User: The target is an antibiotic biosynthesis monooxygenase from Burkholderiaceae, possibly one domain of a modular protein, and the binder is an antibody Fv.

Target sequence: MRGIVAKIKVKEGREAEFEVLANGLVTESRREAGCLSYDLWRSDEAREYVFIERYGDEAAAQAHVKSDHYRRIGRQMGALMDGVPTVFRLALLESDAGVATADQVHVSDGYNDSARAMLVARWLNHFGVDDARRLDLGTLGAIQQYVENGVPPPERAA

Starting design: VH: QVQLVQSGAEVKKPGASVKVSCKAFGYNFTYDYIHWVRQAPGQGLEWVGWIHLAKGTTKYAQKFQGRVTMTRDTSISTAYMELSRLRSDDTAVYYCAREAEPDYFWWLDVWGQGTMVTVSS VL: DIQMTQSPSSVSASVGDRVTIACRASQDISSYLNWYQQRPGKAPQLLIYAASKLQSGVPSRFSGSGSGTDFTLTINSLQPEDFATYYCQQDYTLPATFGGGTKLEIK

The predicted pose of the binder on its target:
Amino acid sequence: MRGIVAKIKVKEGREAEFEVLANGLVTESRREAGCLSYDLWRSDEAREYVFIERYGDEAAAQAHVKSDHYRRIGRQMGALMDGVPTVFRLALLESDAGVATADQVHVSDGYNDSARAMLVARWLNHFGVDDARRLDLGTLGAIQQYVENGVPPPERAA
Amino acid sequence: QVQLVQSGAEVKKPGASVKVSCKAFGYNFTYDYIHWVRQAPGQGLEWVGWIHLAKGTTKYAQKFQGRVTMTRDTSISTAYMELSRLRSDDTAVYYCAREAEPDYFWWLDVWGQGTMVTVSS
Amino acid sequence: DIQMTQSPSSVSASVGDRVTIACRASQDISSYLNWYQQRPGKAPQLLIYAASKLQSGVPSRFSGSGSGTDFTLTINSLQPEDFATYYCQQDYTLPATFGGGTKLEIK
Repeated sequence: MRGIVAKIKVKEGREAEFEVLANGLVTESRREAGCLSYDLWRSDEAREYVFIERYGDEAAAQAHVKSDHYRRIGRQMGALMDGVPTVFRLALLESDAGVATADQVHVSDGYNDSARAMLVARWLNHFGVDDARRLDLGTLGAIQQYVENGVPPPERAA
Repeated sequence: QVQLVQSGAEVKKPGASVKVSCKAFGYNFTYDYIHWVRQAPGQGLEWVGWIHLAKGTTKYAQKFQGRVTMTRDTSISTAYMELSRLRSDDTAVYYCAREAEPDYFWWLDVWGQGTMVTVSS
Repeated sequence: DIQMTQSPSSVSASVGDRVTIACRASQDISSYLNWYQQRPGKAPQLLIYAASKLQSGVPSRFSGSGSGTDFTLTINSLQPEDFATYYCQQDYTLPATFGGGTKLEIK
């Protein structure tokens, strides 16, 4: 499973025009056979919008960014943007039997794979899930940061 | 290594047609857009059109509409551009180029070596 | 169609010089501007995309700036391999259009 998160700042006074174009892009993108979800979000930051997109595989994500509607509508949105968008391309971290392996979690520094796998499992259990695919991207990002820094989940109160 | 290799130079008379090939090496051709861009001697670059390799759909610059045809054969990773009813002002180097993956920004990141087409009576 | 105007059409400079090339679009193209370098007898090569982002392998002496209608390519401390023709190209709408080019020659 592949994800795309695109954060876009819009020129002052052009928000309504951007929303019309961006909602058109949402509509066309949701018709793609490999598109699992495609949502436009308004950020708490002024004039800032976020696309959150999910695709069944890499080929589906490639088909989206190479589509006529993405290229056509995206170029029209470009006139309304304030600066360069920030785009993240993501791969879902999957867990066997509800536990993600060290190969599926990006952890820098000197931790061994067993320690990282144990921390990932403890965090997934803290959120009450057996599959990382059930978590939103924000929660997954937080878990990756905690694992990278060696931070275990809080103990449960009795 | 990603490469686009084009067919050799052509000399044609006015009124004839030319078909230029562009073969891709070292990558999965299927989802690409291939653009064609020409350059007359001593002149700048002029966009001719593109073809979507998986779908076979095309877009041509208005100047070439009705005279250019772009096709592909995905089994041999090759794109083609055919220009008909040639005129002396069609004399140019014709390049194929791959469109890079867009993050709302599109560019031509891999270019073929160019094919010189000379139209003279 | 969006017209792209480059200036100057040519410039003579010496190794070590700083050179600035301008590109103007006939309408607002946000940051949808690319810069290409073309050496004599060779295909163009991408230098800069999205107005200011360097393509992988491009030396840091190249920089791009601008948004909207006015864009600039700057080359600091020219090297012998930089003497070439430079093209801007908008990718905001189809058809993609190129500037007329700027030929950079050794003095």

What is the site like?

Model: It spans helices, strands and a loop. The target offers hydrophobic and aromatic side chains such as I8, Y70, M77, M81, P85 and V87, along with the positively charged K66, R71, R75 and R89. All structures and outcomes here are computed rather than measured, and real binding may differ. Numbering is sequential along each chain and follows no antibody scheme.

User: The first trial combines VH E101L and VH W106H. Is that likely to hurt the interaction?

Model: Yes, it is predicted to hurt, so the starting design remains the current lead. In CDR-H3, VH E101 hydrogen bonds to target Q62 and touches V65, while VH W106 lies against target Y70, R71, G74 and R75. The variant cannot be placed reliably. Losing a polar partner or shrinking a broad ring could each be responsible.

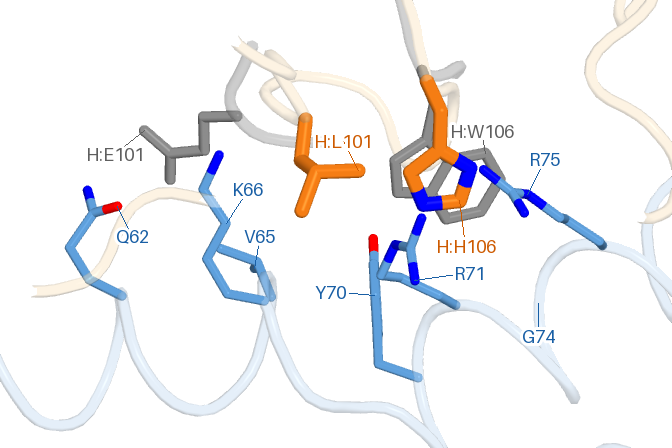
VH E101L and W106H are overlaid on the earlier pose near target Q62, Y70 and R71, with old side chains gray, new ones orange and target residues blue. Only one of the repeated predictions is pictured each time, with dashes for its possible hydrogen bonds; the discussion ignores those that don't recur across predictions.

User: Is binding preserved with VH E99D and VH W106Q?

Model: No, predicted binding is reduced. VH E99 forms a salt bridge with target R71. This pair shortens that acid and removes the aromatic surface of VH W106, but the new contacts are uncertain and the effects cannot be separated here.

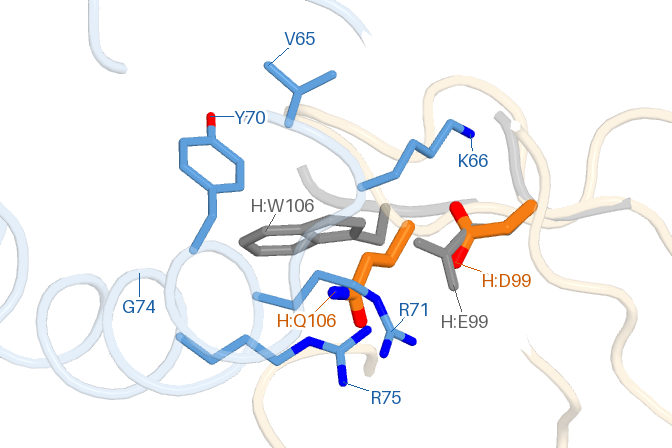
VH E99D and W106Q are overlaid on the earlier pose beside target Y70, R71, G74 and R75.

User: How does VH Y33N fare against the current lead?

Model: It fares worse in the prediction. VH Y33, in CDR-H1, rests against target R71. No dependable pose emerges for the variant, though a small polar asparagine plausibly offers too little packing surface.

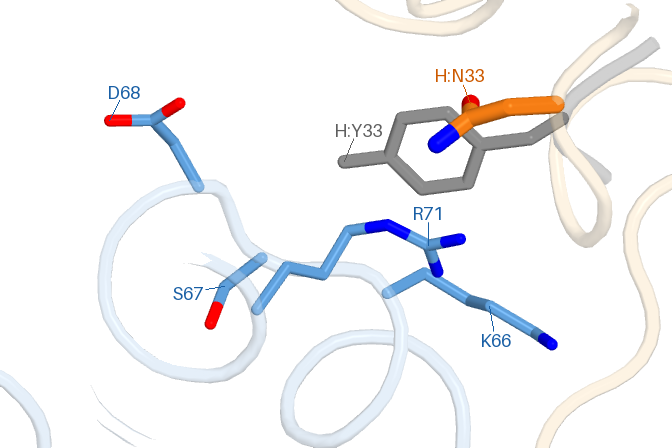
VH Y33N is shown with target K66, S67, D68 and R71.

User: Is VH Y31F with VH F105K enhancing, neutral or detrimental for affinity?

Model: Detrimental, as modelled. VH Y31 only grazes target A63 and K66, whereas VH F105 covers target V84 and P85. A charged lysine would seem ill suited to that nonpolar patch, but the variant's placement is unresolved and neither substitution is tested alone.

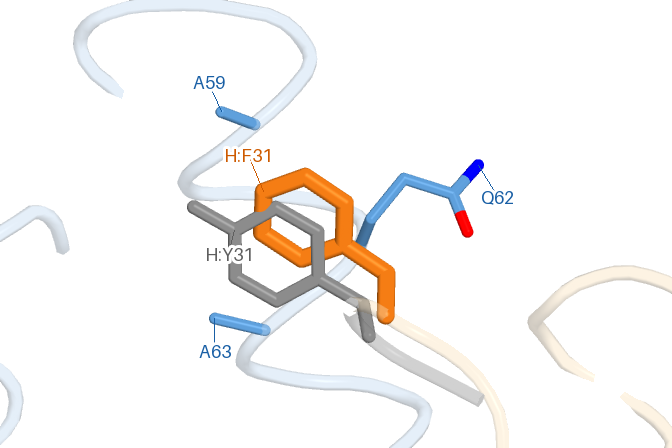
VH Y31F is overlaid on the earlier pose near target A59, Q62 and A63.

User: Is VL D28I worse at binding than the current lead?

Model: No, it is predicted to be about equivalent, and it is not carried forward. VL D28, in CDR-L1, forms a salt bridge with target K11, while isoleucine finds no consistent partner. Hydrogen bonds from VH E101 to target Q62 and from the VH P102 backbone to target Y70 also disappear. These polar contacts seem dispensable in this setting.

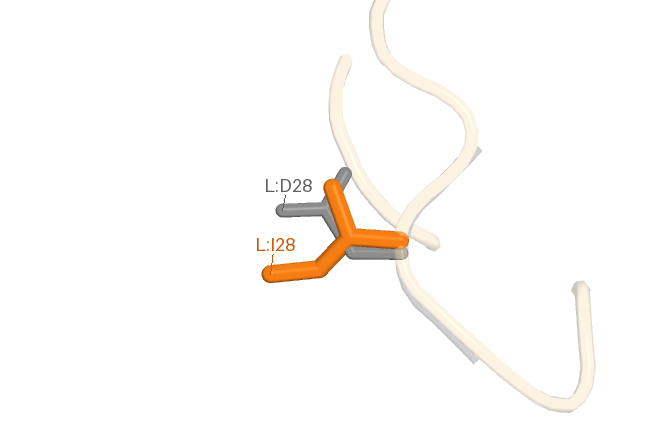
VL D28I is shown with the old binder overlaid on the new pose and no target residue close enough to draw.

User: Does VH E99Q leave binding unchanged?

Model: No, predicted binding goes down. Glutamine is about the size of glutamate but lacks the charge for a salt bridge with target R71. That suggests the charge matters, although the variant has no trustworthy pose to inspect.

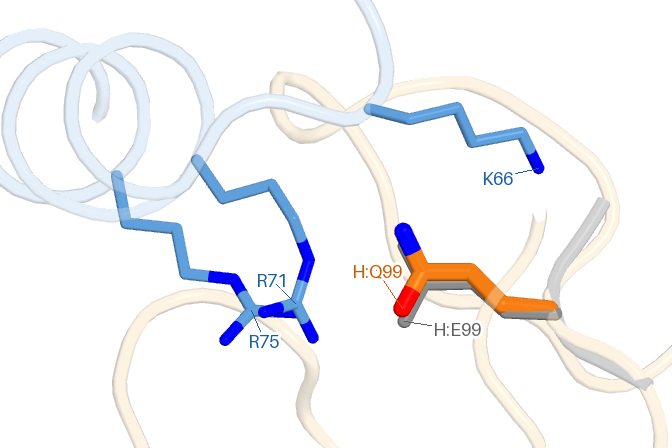
VH E99Q is overlaid on the earlier pose near target K66, R71 and R75.

User: Is VH D103K likely to hurt the interaction?

Model: Yes, it is expected to. VH D103, in CDR-H3, touches target V87 and pairs with the positive charge of R89. The lysine's contacts are uncertain, but a longer, positive side chain could crowd the site or repel that arginine.

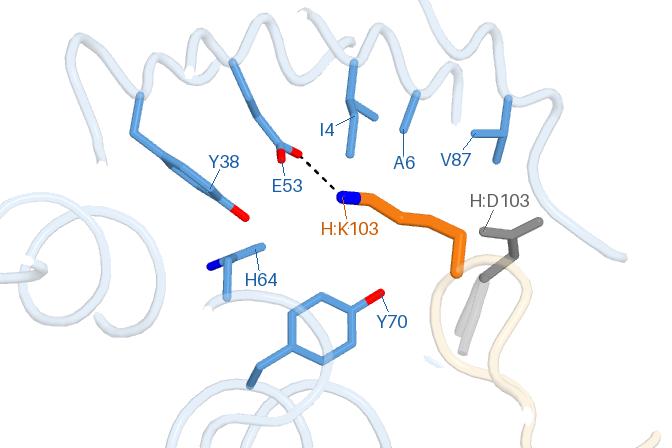
VH D103K is shown with target residues including Y38, E53, Y70 and V87.

User: Does the VH Y104H variant preserve binding?

Model: No, computed binding is reduced. VH Y104 nestles among target A6, I8, Y70, M77, M81, P85 and V87, and its backbone hydrogen bonds to Y70. The variant settles into no clear pose. Histidine, smaller and more polar, probably fills this hydrophobic pocket less well.

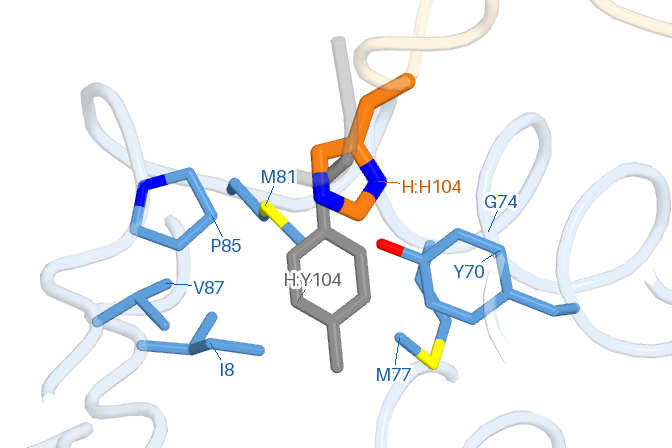
VH Y104H is shown among target I8, Y70, M77, M81, P85 and V87.

User: How does VH E99D alone compare with the current lead?

Model: It is predicted to fare worse. Aspartate keeps the charge but is one carbon shorter, and the resulting arrangement is uncertain. Together with VH E99Q, this suggests that pairing with target R71 needs both charge and reach.

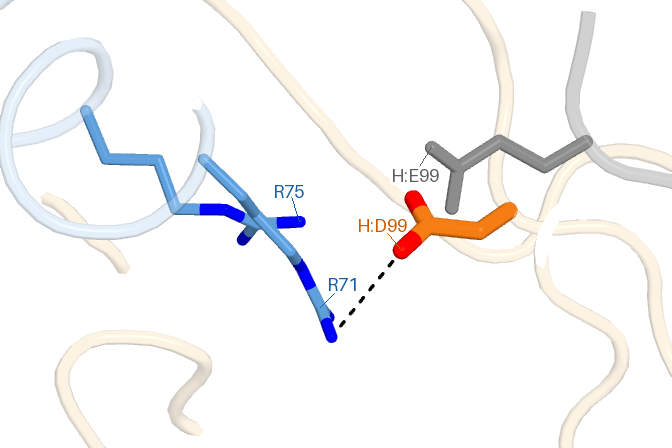
VH E99D is shown with target R71 and R75.

User: Classify the effect of VL Y92F on affinity: enhancing, neutral or detrimental?

Model: Enhancing in the prediction, so this variant becomes the current lead. The CDR-L3 ring sits against target A79 with or without its hydroxyl. Elsewhere, VH Y104 loses touch with target A6, VL D28 loses its bridge to target K11, and VH E101 comes near the like charge of target E58. Phenylalanine may suit a nonpolar neighbour, but these contacts do not explain the gain.

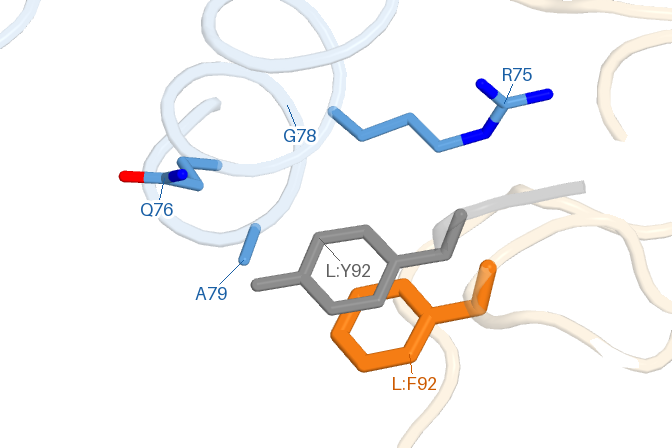
VL Y92F is shown beside target R75, Q76, G78 and A79.

User: Does adding VL D91W make binding worse?

Model: Yes, predicted binding is worse. In the current lead, VL D91 holds target R75 through a salt bridge and a backbone hydrogen bond, whereas tryptophan only brushes it. VH E101 moves away from target E58 but loses its bond to Q62, and VH P102 comes off target V65. Trading a complementary charge for bulk is a likely cause.

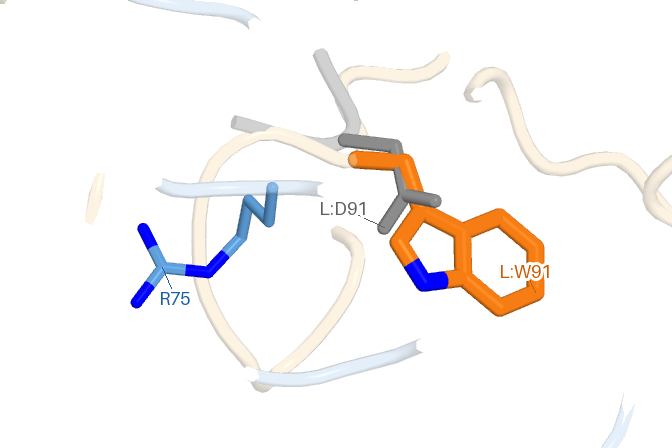
VL D91W is shown with target R75.

User: Is binding unchanged by VH F105Y?

Model: No, modelled binding goes down. Both rings lie against target V84 and P85, so the contacts offer no clear explanation. One possibility is that the added hydroxyl is unwelcome on this nonpolar surface.

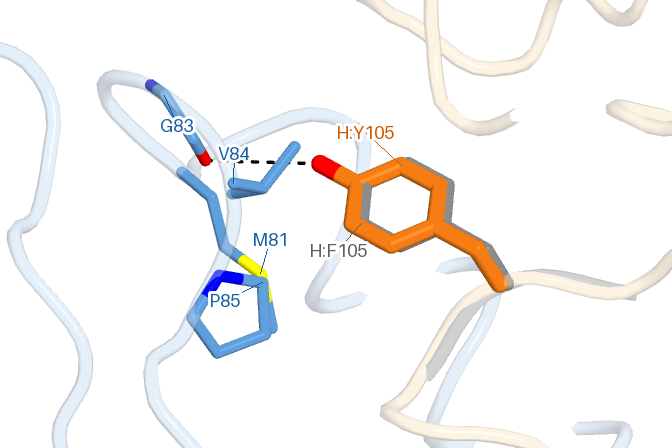
VH F105Y is shown with target M81, G83, V84 and P85.

User: Would VH D103N be likely to hurt the interaction?

Model: No, it is predicted to help greatly, and it joins VL Y92F in the current lead. Aspartate's packing with target V87 and salt bridge to R89 give way to glancing contacts with target Y70, V84, P85, V87 and R89. VH Y33 loses a hydrogen bond to target D68, and VL F92 leaves target A79.

VH E101, however, is no longer close to target E58, and in this design it pairs with target R89. A neutral residue may let the loop sit with less electrostatic strain, without lysine's length or positive charge. The contacts do not fully explain so large a gain.

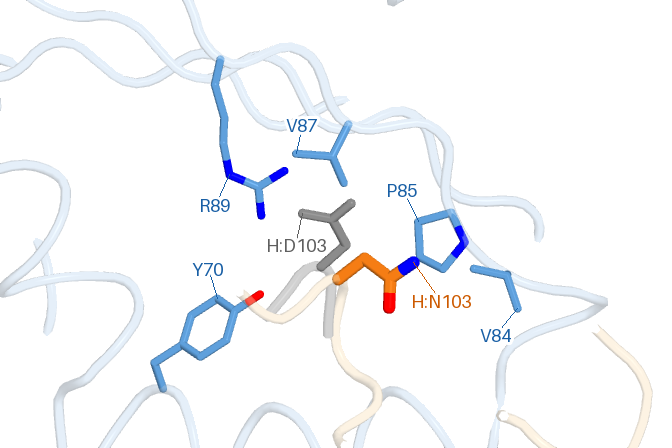
VH D103N is shown with target Y70, V84, P85, V87 and R89.

User: Is binding preserved with VH E101Y?

Model: No, predicted binding is sharply reduced. The glutamate hydrogen bonds to target Q62 and forms a salt bridge with R89, while tyrosine lies against target Y70 and R71 instead. VH Y31 shifts from target A59 and Q62 to K66, and VH Y33 loses its bond to the backbone of that lysine. New contacts from VH E99 to target R71 and from VL Y32 to target G78 apparently cannot make up for the lost polar anchor.

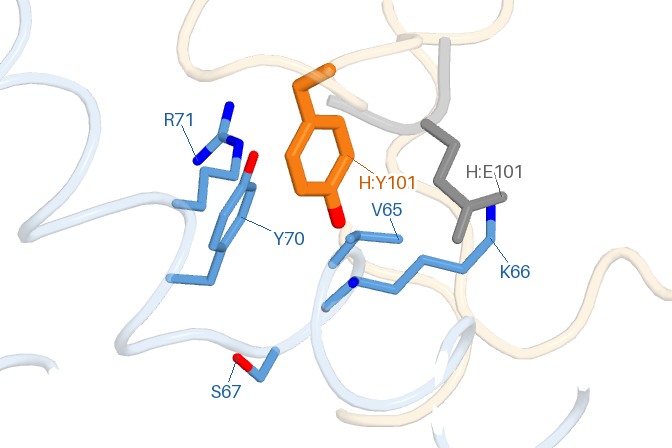
VH E101Y is shown near target V65, K66, Y70 and R71, with the old binder overlaid on the new pose.

User: How does VH Y33F with VL Y32N fare?

Model: It is predicted to fare far worse than the current lead. VH Y33 contacts target K66 and R71 and hydrogen bonds to the K66 backbone. VL Y32 rests on target R75 and G78 and bonds to the backbone of G74 and R75. The pair removes a hydroxyl from one tyrosine and the whole ring from the other. With no reliable pose or separate trials, the blame cannot be assigned.

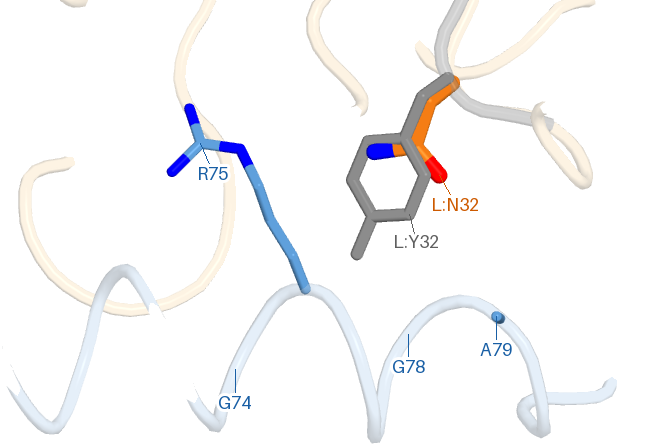
VL Y32N is overlaid on the earlier pose beside target G74, R75, G78 and A79.

User: Is VH Y33L with VH H52N enhancing, neutral or detrimental?

Model: Enhancing, as computed, and both substitutions enter the current lead. VH L33 still leans on target K66, but without tyrosine's hydrogen bond or its contact with target R71. VH position 52, in CDR-H2, only skims K66 before and after. VH Y31 gains contact with target E58, and the VL F92 backbone bonds to target R75. Meanwhile, VH D32 loses a salt bridge to target K66, and VH W106 leaves target G74. Leucine may supply nonpolar packing that asparagine at VH 33 cannot, but the gain belongs to the pair.

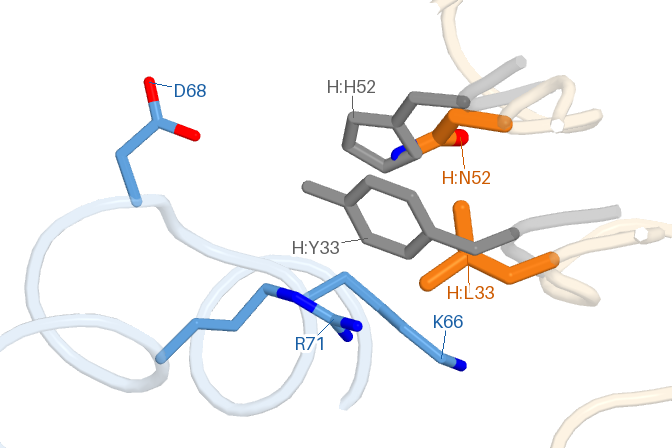
VH Y33L and H52N are shown with target K66, D68 and R71.

User: Which design is best overall?

Model: The one carrying VH Y33L, H52N and D103N with VL Y92F. It is predicted to bind far better than the start, and its interface is modelled with confidence.

Final design: VH: QVQLVQSGAEVKKPGASVKVSCKAFGYNFTYDLIHWVRQAPGQGLEWVGWINLAKGTTKYAQKFQGRVTMTRDTSISTAYMELSRLRSDDTAVYYCAREAEPNYFWWLDVWGQGTMVTVSS VL: DIQMTQSPSSVSASVGDRVTIACRASQDISSYLNWYQQRPGKAPQLLIYAASKLQSGVPSRFSGSGSGTDFTLTINSLQPEDFATYYCQQDFTLPATFGGGTKLEIK

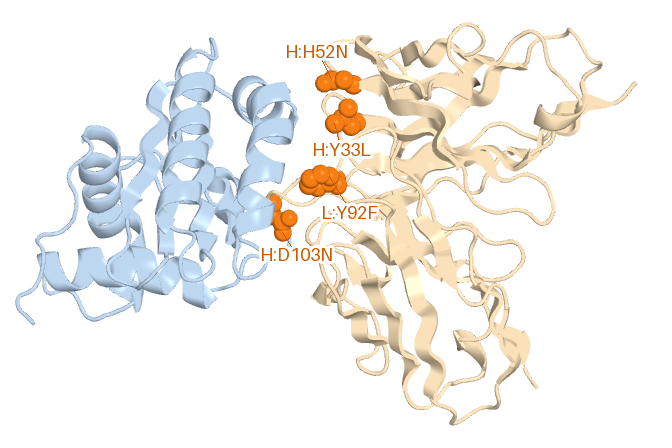
The whole final complex is shown with the target pale blue, the binder pale orange and the side chains that differ from the start as orange spheres.

User: What does this target want from a binder?

Model: The predictions favor an aromatic CDR-H3 core: VH Y104 in the pocket around target I8, Y70, M77 and M81, VH F105 on target V84 and P85, and VH W106 along target Y70, R71 and R75. VL Y32 adds a ring against the same helix, though it and VH W106 are changed only in pairs.

Around that core, they favor acids matched to the target's arginines: VH E99 with R71, VH E101 with R89 and VL D91 with R75. Not every salt bridge is worth keeping, since VH 103 does much better as neutral asparagine. Phenylalanine is preferred to tyrosine at VL 92, and leucine suits VH 33 when accompanied by VH N52.

They disfavor shortening or neutralizing VH E99, putting bulky aromatics in place of VH E101 or VL D91, placing lysine at VH 103, and using more polar side chains at VH 33, 104 or 105.